Shaping a nanobody against a cupin domain

The target is a cupin type-2 domain-containing protein from Bacillales, or possibly one domain of it. Its site spans strands and loops that mix positively charged side chains with prolines and leucines.

Target sequence: MKKQKLTDFVEYNKERFTKHVIFNEGDSTVFVLNFEPGQSLPAHKHPGANVYLLVLQGQGVFSINQEQIDVVKDDVVFCPGDEEMAFTNNGKTNASLYVMLAKDGKNA

Starting nanobody: QVQLQESGGGLVQAGGSLRLSCAVSGIDVEFYNMYWYRQAPGKQRELVAIITLGDLTDYADSAKGRFTISRDNTKNTVYLQMDNLKPEDTAVYYCNARSDGRHYWGQGTQVTVSS

Structure prediction before any mutation:
């Protein structure tokens, strides 16, 4: 059993978003992404893995396969690894995303 | 001007080890999915290893347990540690980066494993 405190992984940087890995268990990773207002995660895929995420605080907009989805604290999002995903903190407060990548067994 | 430059290839005896490096400029490797591919003579290019944005790694079955992909974000460099090399690992090894629908390739480095 491993325990961590999420607040130890929340850190904001004025130059760009931050990424802090909490767990890396071989078939899955868990990490936090932290965004000051206006910061973005560029569009990308996660081949062979599914994305599960929780908006820990703040707000933003996801772009998933050209569809835009507004999110706020406590929203949960699922994205298959073959779908392209981007995120922008388009609000006035800091935003943090709790993310799990889990292998789906379809890796090419 | 994104550039990926592989190095560290060469001739090695079976059972030996090599560490390949991919020095990257023009993009930050921390924010890209990074891949190693290889192409043996007369064969199609095949995926060997991936390290994702979230640091999840995966390997082709032929590489599992012997190869390790990693990156050093301060040096902007991706590595492939190859242990217990076999003659069938002989190939040109390529580094690849993907994000935002963009793909960047290196020129490749030759690995030759003698029996």
């Amino acid at each position: 059993m491993k325990k961590q405190k999420l607040t130890d992984f929340v850190e904001y940087n004025k130059e760009r978003f931050t990424k802090h890995v909490i767990f890396n268990e071989g078939d899955s990773t868990v990490f936090v992404l932290n965004f000051e207002p206006g910061q973005s995660l560029p569009a990308h895929k996660h081949p062979g893995a599914n994305v599960y995420l929780l908006v820990l605080q703040g707000q933003g907009v996801f772009s998933i396969n050209q569809e835009q989805i507004d999110v706020v604290k406590d929203d949960v999002v699922f994205c298959p690894g073959d779908e392209e995903m981007a995120f922008t903190n388009n609000g006035k407060t800091n935003a943090s995303l709790y993310v799990m990548l889990a292998k789906d067994g379809k890796n090419a | 001007q994104v550039q990926l430059q592989e190095s560290g290839g060469g001739l090695v005896q079976a059972g030996g080890s090599l560490r390949l490096s991919c020095a990257v400029s023009g993009i930050d490797v921390e924010f890209y999915n990074m891949y190693w591919y290889r192409q043996a003579p007369g064969k199609q290019r095949e995926l060997v290893a991936i390290i994702t944005l979230g640091d999840l790694t995966d390997y082709a079955d032929s590489a599992k347990g012997r190869f390790t992909i990693s990156r050093d974000n301060t040096k902007n460099t991706v590595y492939l540690q190859m242990d217990n090399l076999k003659p069938e690992d002989t190939a040109v090894y390529y580094c690849n980066a993907r994000s935002d629908g963009r793909h960047y390739w290196g020129q490749g480095t030759q690995v030759t494993v003698s029996s």

Numbering runs sequentially along each chain, and every substitution is in the nanobody. The structures and binding effects are all computed, not measured, and may be mistaken. Each design is built on and compared with the best so far, called the working design.

Problem: Asp100 in CDR3 hydrogen-bonds to the backbone of target Ala43. What does glutamate in place of Asp100 do?

Solution: Predicted binding is about the same, so aspartate stays. Glutamate keeps the backbone-to-backbone bond and packs against target Pro42 and Ala43, with no net benefit.

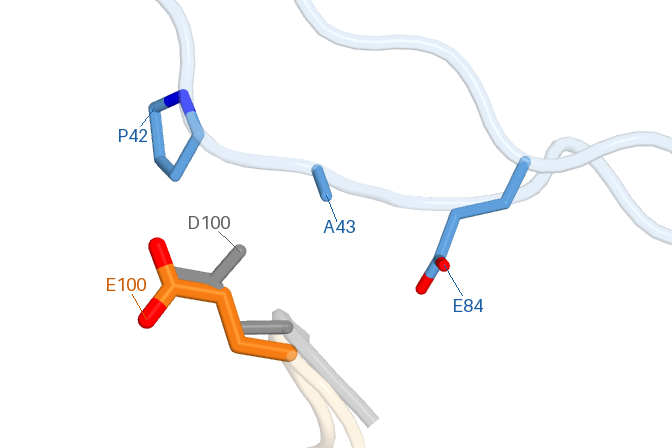
Glutamate (orange) in place of Asp100 (gray), with target Pro42, Ala43 and Glu84 (blue). Each close-up shows one of several predicted models, with close polar atoms joined by dashes; the discussion ignores those that don't recur across predictions.

Problem: What about uncharged asparagine in place of Asp100, beside target Ala43?

Solution: Predicted binding again holds level, and aspartate stays. Asparagine only grazes target Ala43 and Glu84, suggesting that neither the charge nor the hydrogen bonds are essential.

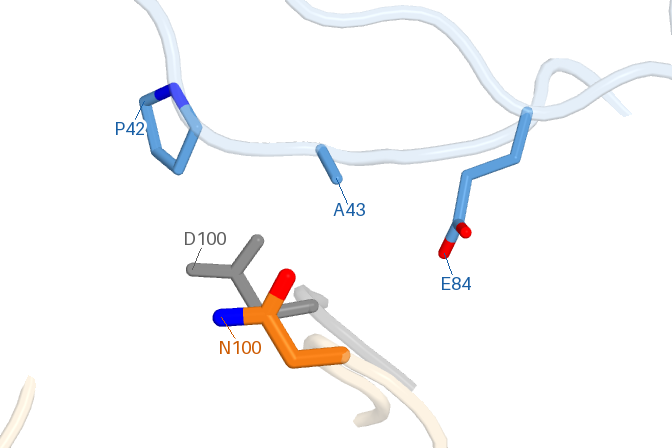
Asparagine in place of Asp100, with target Pro42, Ala43 and Glu84.

Problem: Asp55 in CDR2 makes a salt bridge with target Lys19 and a backbone hydrogen bond to target Asn24. How does tyrosine in place of Asp55 fare, together with glutamate in place of Asp100 beside target Ala43?

Solution: The design underperforms in silico and has no reliable pose. Glutamate alone is neutral, so the lost charge or added bulk at 55 is the likelier cause.

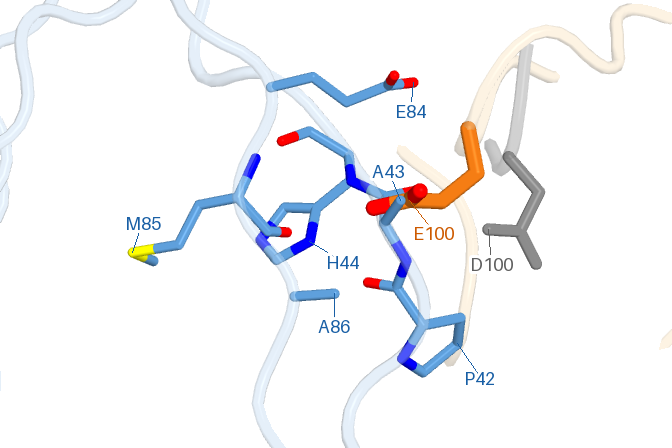
Glutamate in place of Asp100, overlaid on the earlier pose near target Pro42, Ala43 and Glu84.

Problem: How does isoleucine in place of Asp100 suit the spot by target Ala43?

Solution: Predicted binding is weaker, and the contacts are uncertain. Since glutamate and asparagine are tolerated, this position seems to prefer polar side chains to a branched, hydrophobic one.

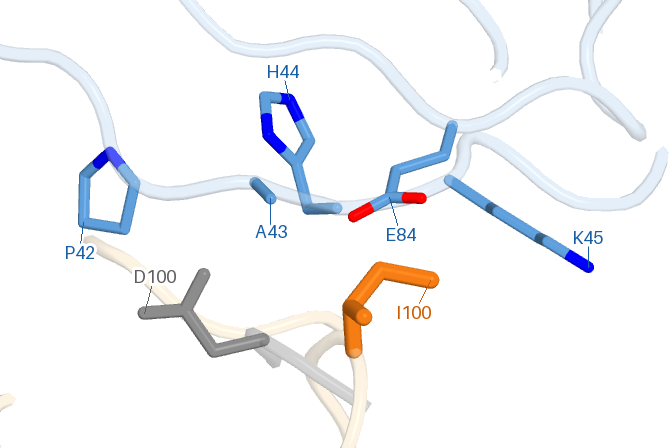
Isoleucine in place of Asp100, with target Pro42 through Lys45 and Glu84.

Problem: What follows from glycine in place of Asp55, the partner of target Lys19 and Asn24?

Solution: It is predicted to weaken binding, with no dependable pose. Glycine and tyrosine both give up the negative charge, which suggests that the salt bridge matters.

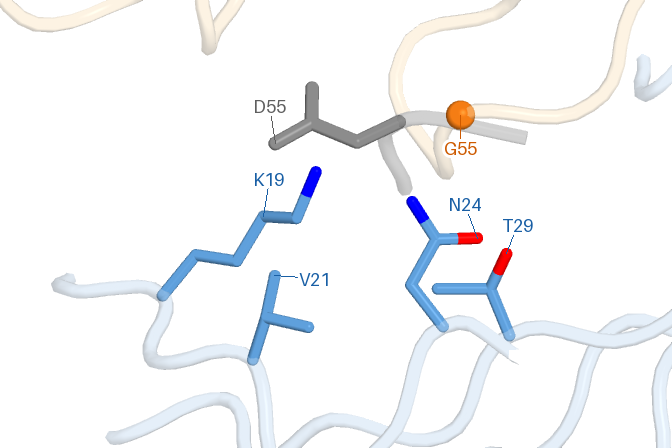
Glycine in place of Asp55, with target Lys19, Val21, Asn24 and Thr29.

Problem: Ser99 in CDR3 hydrogen-bonds to the backbone of target Ala43. What if glycine in place of Ser99 accompanies glycine in place of Asp55?

Solution: The pair underperforms in silico and cannot be placed reliably. Glycine at 55 is already unfavorable alone, so the effect at 99 remains unclear.

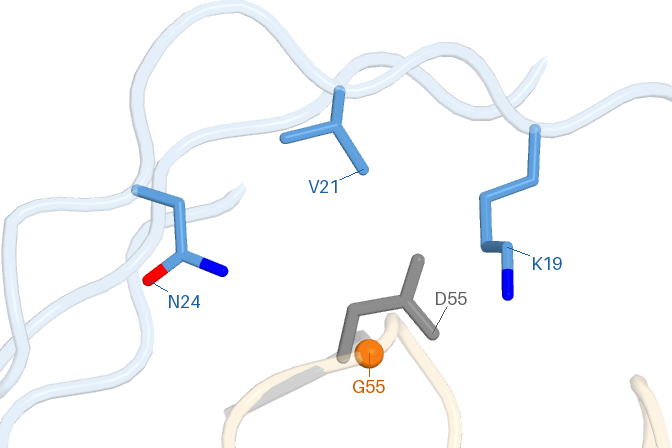
Glycine in place of Asp55, overlaid on the earlier pose near target Lys19, Val21 and Asn24.

Problem: Leu56 in CDR2 nestles among target Asp27, Ser28, Thr29, Leu101 and Lys103. What does phenylalanine in place of Leu56 do?

Solution: Predicted binding is weaker. No trustworthy pose emerges, but a rigid ring may fit this space less well than leucine.

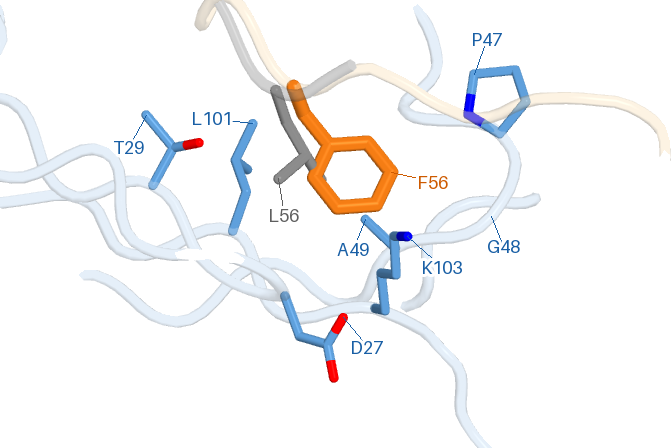
Phenylalanine in place of Leu56, with target Asp27, Thr29, Leu101 and Lys103.

Problem: Phe31 in CDR1 rests against target Arg16 and Phe17. How does tyrosine in place of Phe31 fare alongside tyrosine in place of Leu56, by target Leu101 and Lys103?

Solution: This design underperforms in silico, with unresolved contacts. That fits a dislike of rings at 56, although the substitutions cannot be separated. The starting nanobody remains the working design.

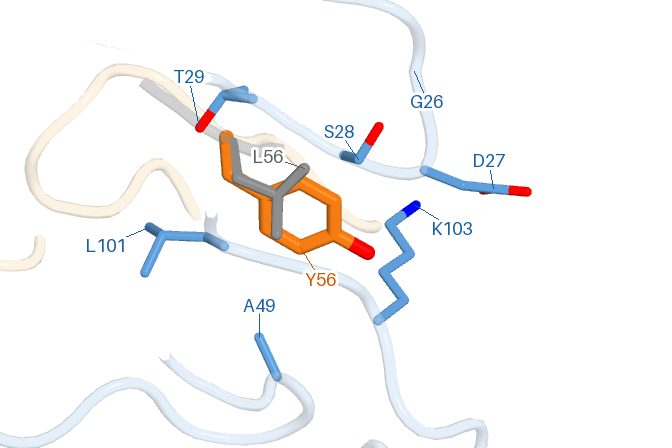
Tyrosine in place of Leu56, overlaid on the earlier pose near target Asp27, Thr29, Leu101 and Lys103.

Problem: Thr52 in CDR2 lightly brushes target His46 and Leu101. What happens with histidine in place of Thr52?

Solution: Predicted binding is far stronger, and this becomes the working design. Histidine packs against both residues and hydrogen-bonds to the backbone of target Pro47, while binder Leu53 gains packing against target Lys19 and Leu33. The polar ring probably fills space that threonine leaves open.

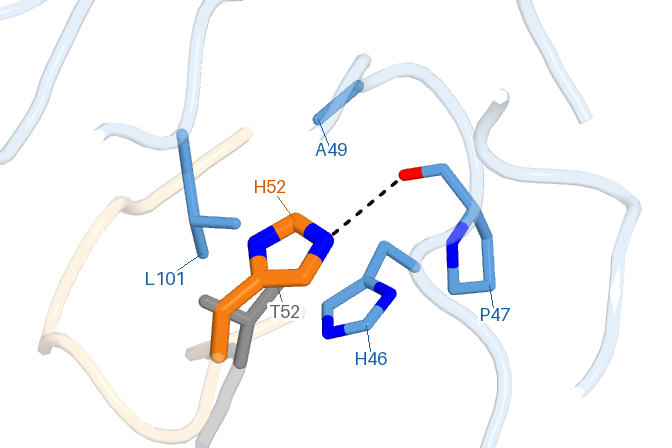
Histidine in place of Thr52, with target His46, Pro47, Ala49 and Leu101.

Problem: Glu30 in CDR1 now makes a backbone hydrogen bond to target Lys19, and binder Ser99 skims target Pro42 and Ala43. What comes of aspartate in place of Glu30 with phenylalanine in place of Ser99?

Solution: The pair outperforms by a wide margin in silico, and both are carried forward. Asp30 keeps the bond and adds a salt bridge to target Lys19, while binder Phe99 and Tyr32 settle against target Pro42. Better charge pairing, rings covering the proline, or both could be responsible.

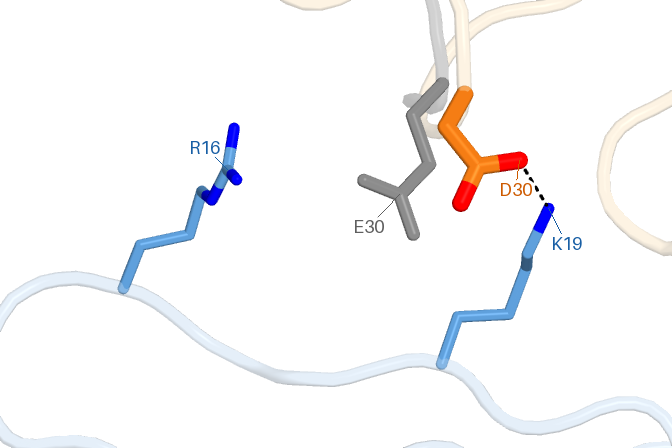
Aspartate in place of Glu30, with target Arg16 and Lys19.

Problem: Asp28 in CDR1 forms a salt bridge with target Arg16. What is the effect of threonine in place of Asp28?

Solution: It is predicted to weaken binding greatly. The pose is uncertain, but neutral threonine cannot form that salt bridge, which is a plausible cause.

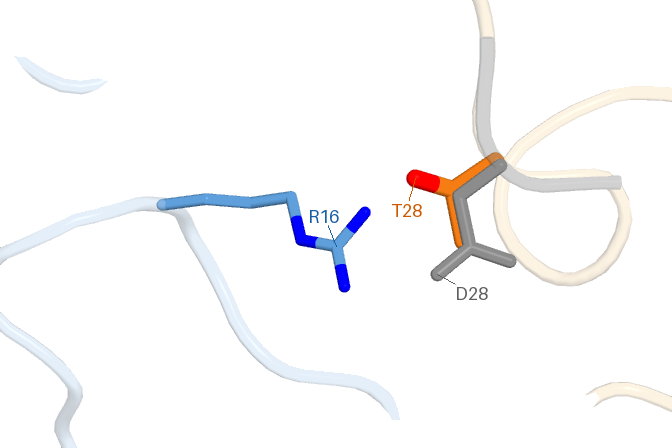
Threonine in place of Asp28, overlaid on the earlier pose near target Arg16.

Problem: Tyr35 in CDR1 lightly brushes target Lys45 and Pro47. What happens with valine in place of Tyr35?

Solution: Predicted binding is weaker. Valine makes no lasting target contact, and binder Arg98 now lies near the similarly charged target Lys45. Lost reach and repulsion may both contribute.

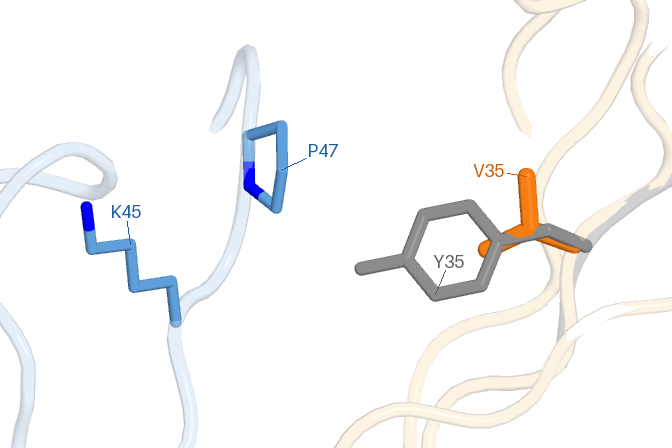
Valine in place of Tyr35, with target Lys45 and Pro47.

Problem: Ile50 in CDR2 lies against target Pro47. How does leucine in place of Ile50 fare?

Solution: It is predicted to strengthen binding and joins the working design. Leucine covers the same proline. Binder His52 regains its hydrogen bond to that proline's backbone, while binder Asn33 and His52 lose theirs to target His46. The different branching may let the loop settle better, though the contacts give no clear explanation.

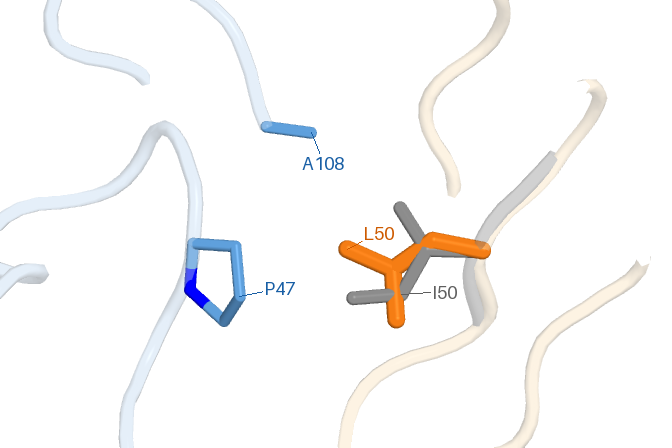
Leucine in place of Ile50, with target Pro47 and Ala108.

Problem: Binder Phe31 now lies along target Arg16 through Lys19, and binder Tyr32 meets target Pro42. What about aspartate in place of Phe31 with phenylalanine in place of Tyr32?

Solution: Predicted binding is far weaker, with no reliable pose. Losing the broad aromatic contact at 31 could explain it, but so could losing the hydroxyl at 32.

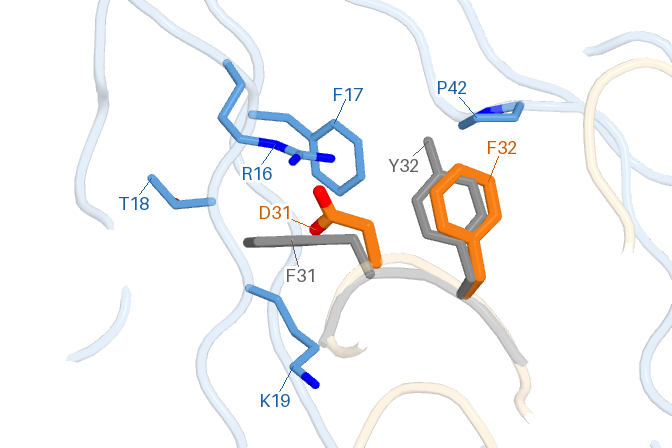
Aspartate in place of Phe31 and phenylalanine in place of Tyr32, overlaid on the earlier pose near target Arg16 through Lys19 and Pro42.

Problem: How does tryptophan in place of Tyr32 suit the contact with target Pro42?

Solution: The design underperforms severely in silico. Tryptophan finds no stable target contact, and binder Phe31, Leu50 and Asp100 lose interactions with target Thr18, Pro47 and Ala43, respectively. The larger ring probably disturbs how the loops sit.

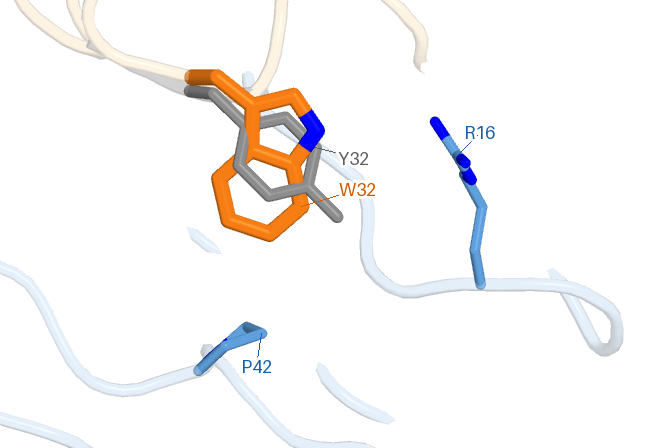
Tryptophan in place of Tyr32, with target Arg16 and Pro42.

Problem: Thr57 in CDR2 hydrogen-bonds through its backbone to target Lys103. What does aspartate in place of Thr57 do?

Solution: Predicted binding is essentially unchanged, so threonine stays. The bond persists and no salt bridge appears, suggesting that the backbone does the work here.

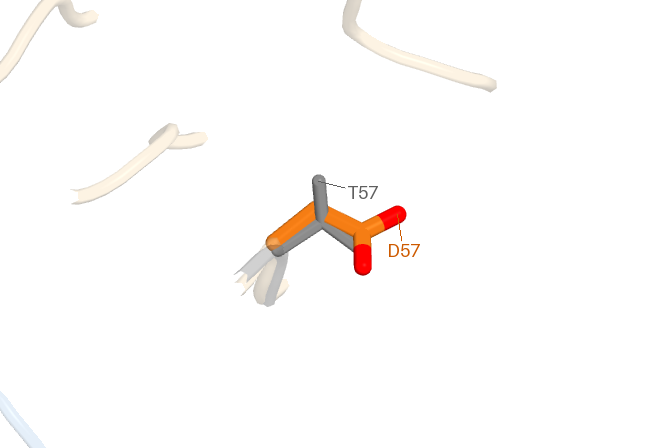
Aspartate in place of Thr57, with no target residue close enough to draw.

Problem: What follows from lysine in place of Tyr32, the neighbor of target Pro42?

Solution: Predicted binding is much weaker, and the pose is unresolved. Lysine removes the ring and may be repelled by target Arg16. Taken with tryptophan, this suggests that both size and chemistry matter here.

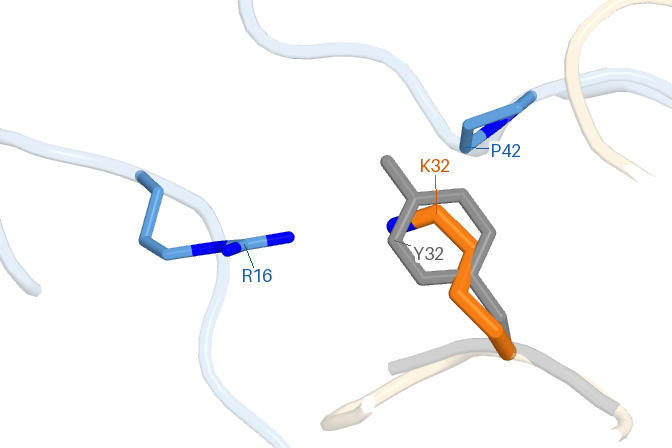
Lysine in place of Tyr32, overlaid on the earlier pose near target Arg16 and Pro42.

The best design overall carries aspartate in place of Glu30, leucine in place of Ile50, histidine in place of Thr52 and phenylalanine in place of Ser99. Its predicted binding is far stronger than the starting nanobody's, and its interface is modelled with confidence.

Final sequence: QVQLQESGGGLVQAGGSLRLSCAVSGIDVDFYNMYWYRQAPGKQRELVALIHLGDLTDYADSAKGRFTISRDNTKNTVYLQMDNLKPEDTAVYYCNARFDGRHYWGQGTQVTVSS

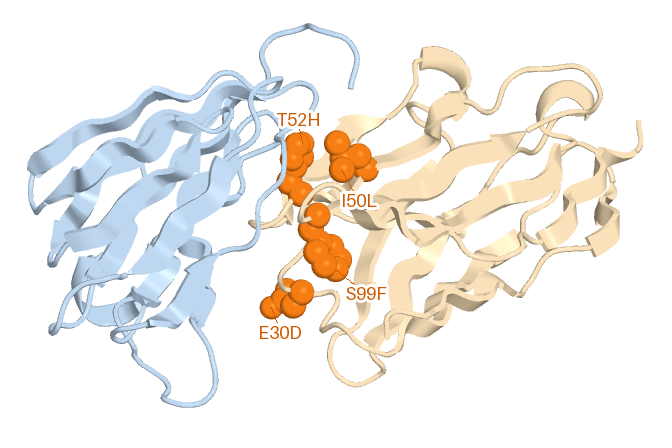
The final complex, with the target pale blue, the binder pale orange and side chains that differ from the start as orange spheres.

The predictions favor a binder that meets this target's positive charges with acidic side chains. Binder Asp30 and Asp55 pair with target Lys19, and binder Asp58 pairs with target Lys103. Binder Asp28 also appears worth keeping, although its salt bridge to target Arg16 is not among the final model's contacts.

They also favor closely fitted packing. In CDR2, that means histidine at 52 against target His46, Pro47 and Leu101, and leucines at 50, 53 and 56. Elsewhere it means aromatic rings: binder Phe31 along target Arg16 through Lys19, binder Tyr32 and Phe99 on target Pro42, and binder Tyr35 on target Pro47. Asp30 and Phe99 are supported only as a pair.

Binder positions 57 and 100 tolerate the polar alternatives tried. The predictions argue against removing the acids at 28 or 55, placing a ring at 56, shrinking 35 to valine, putting isoleucine at 100, or replacing the tyrosine at 32 with a bulkier or positively charged side chain.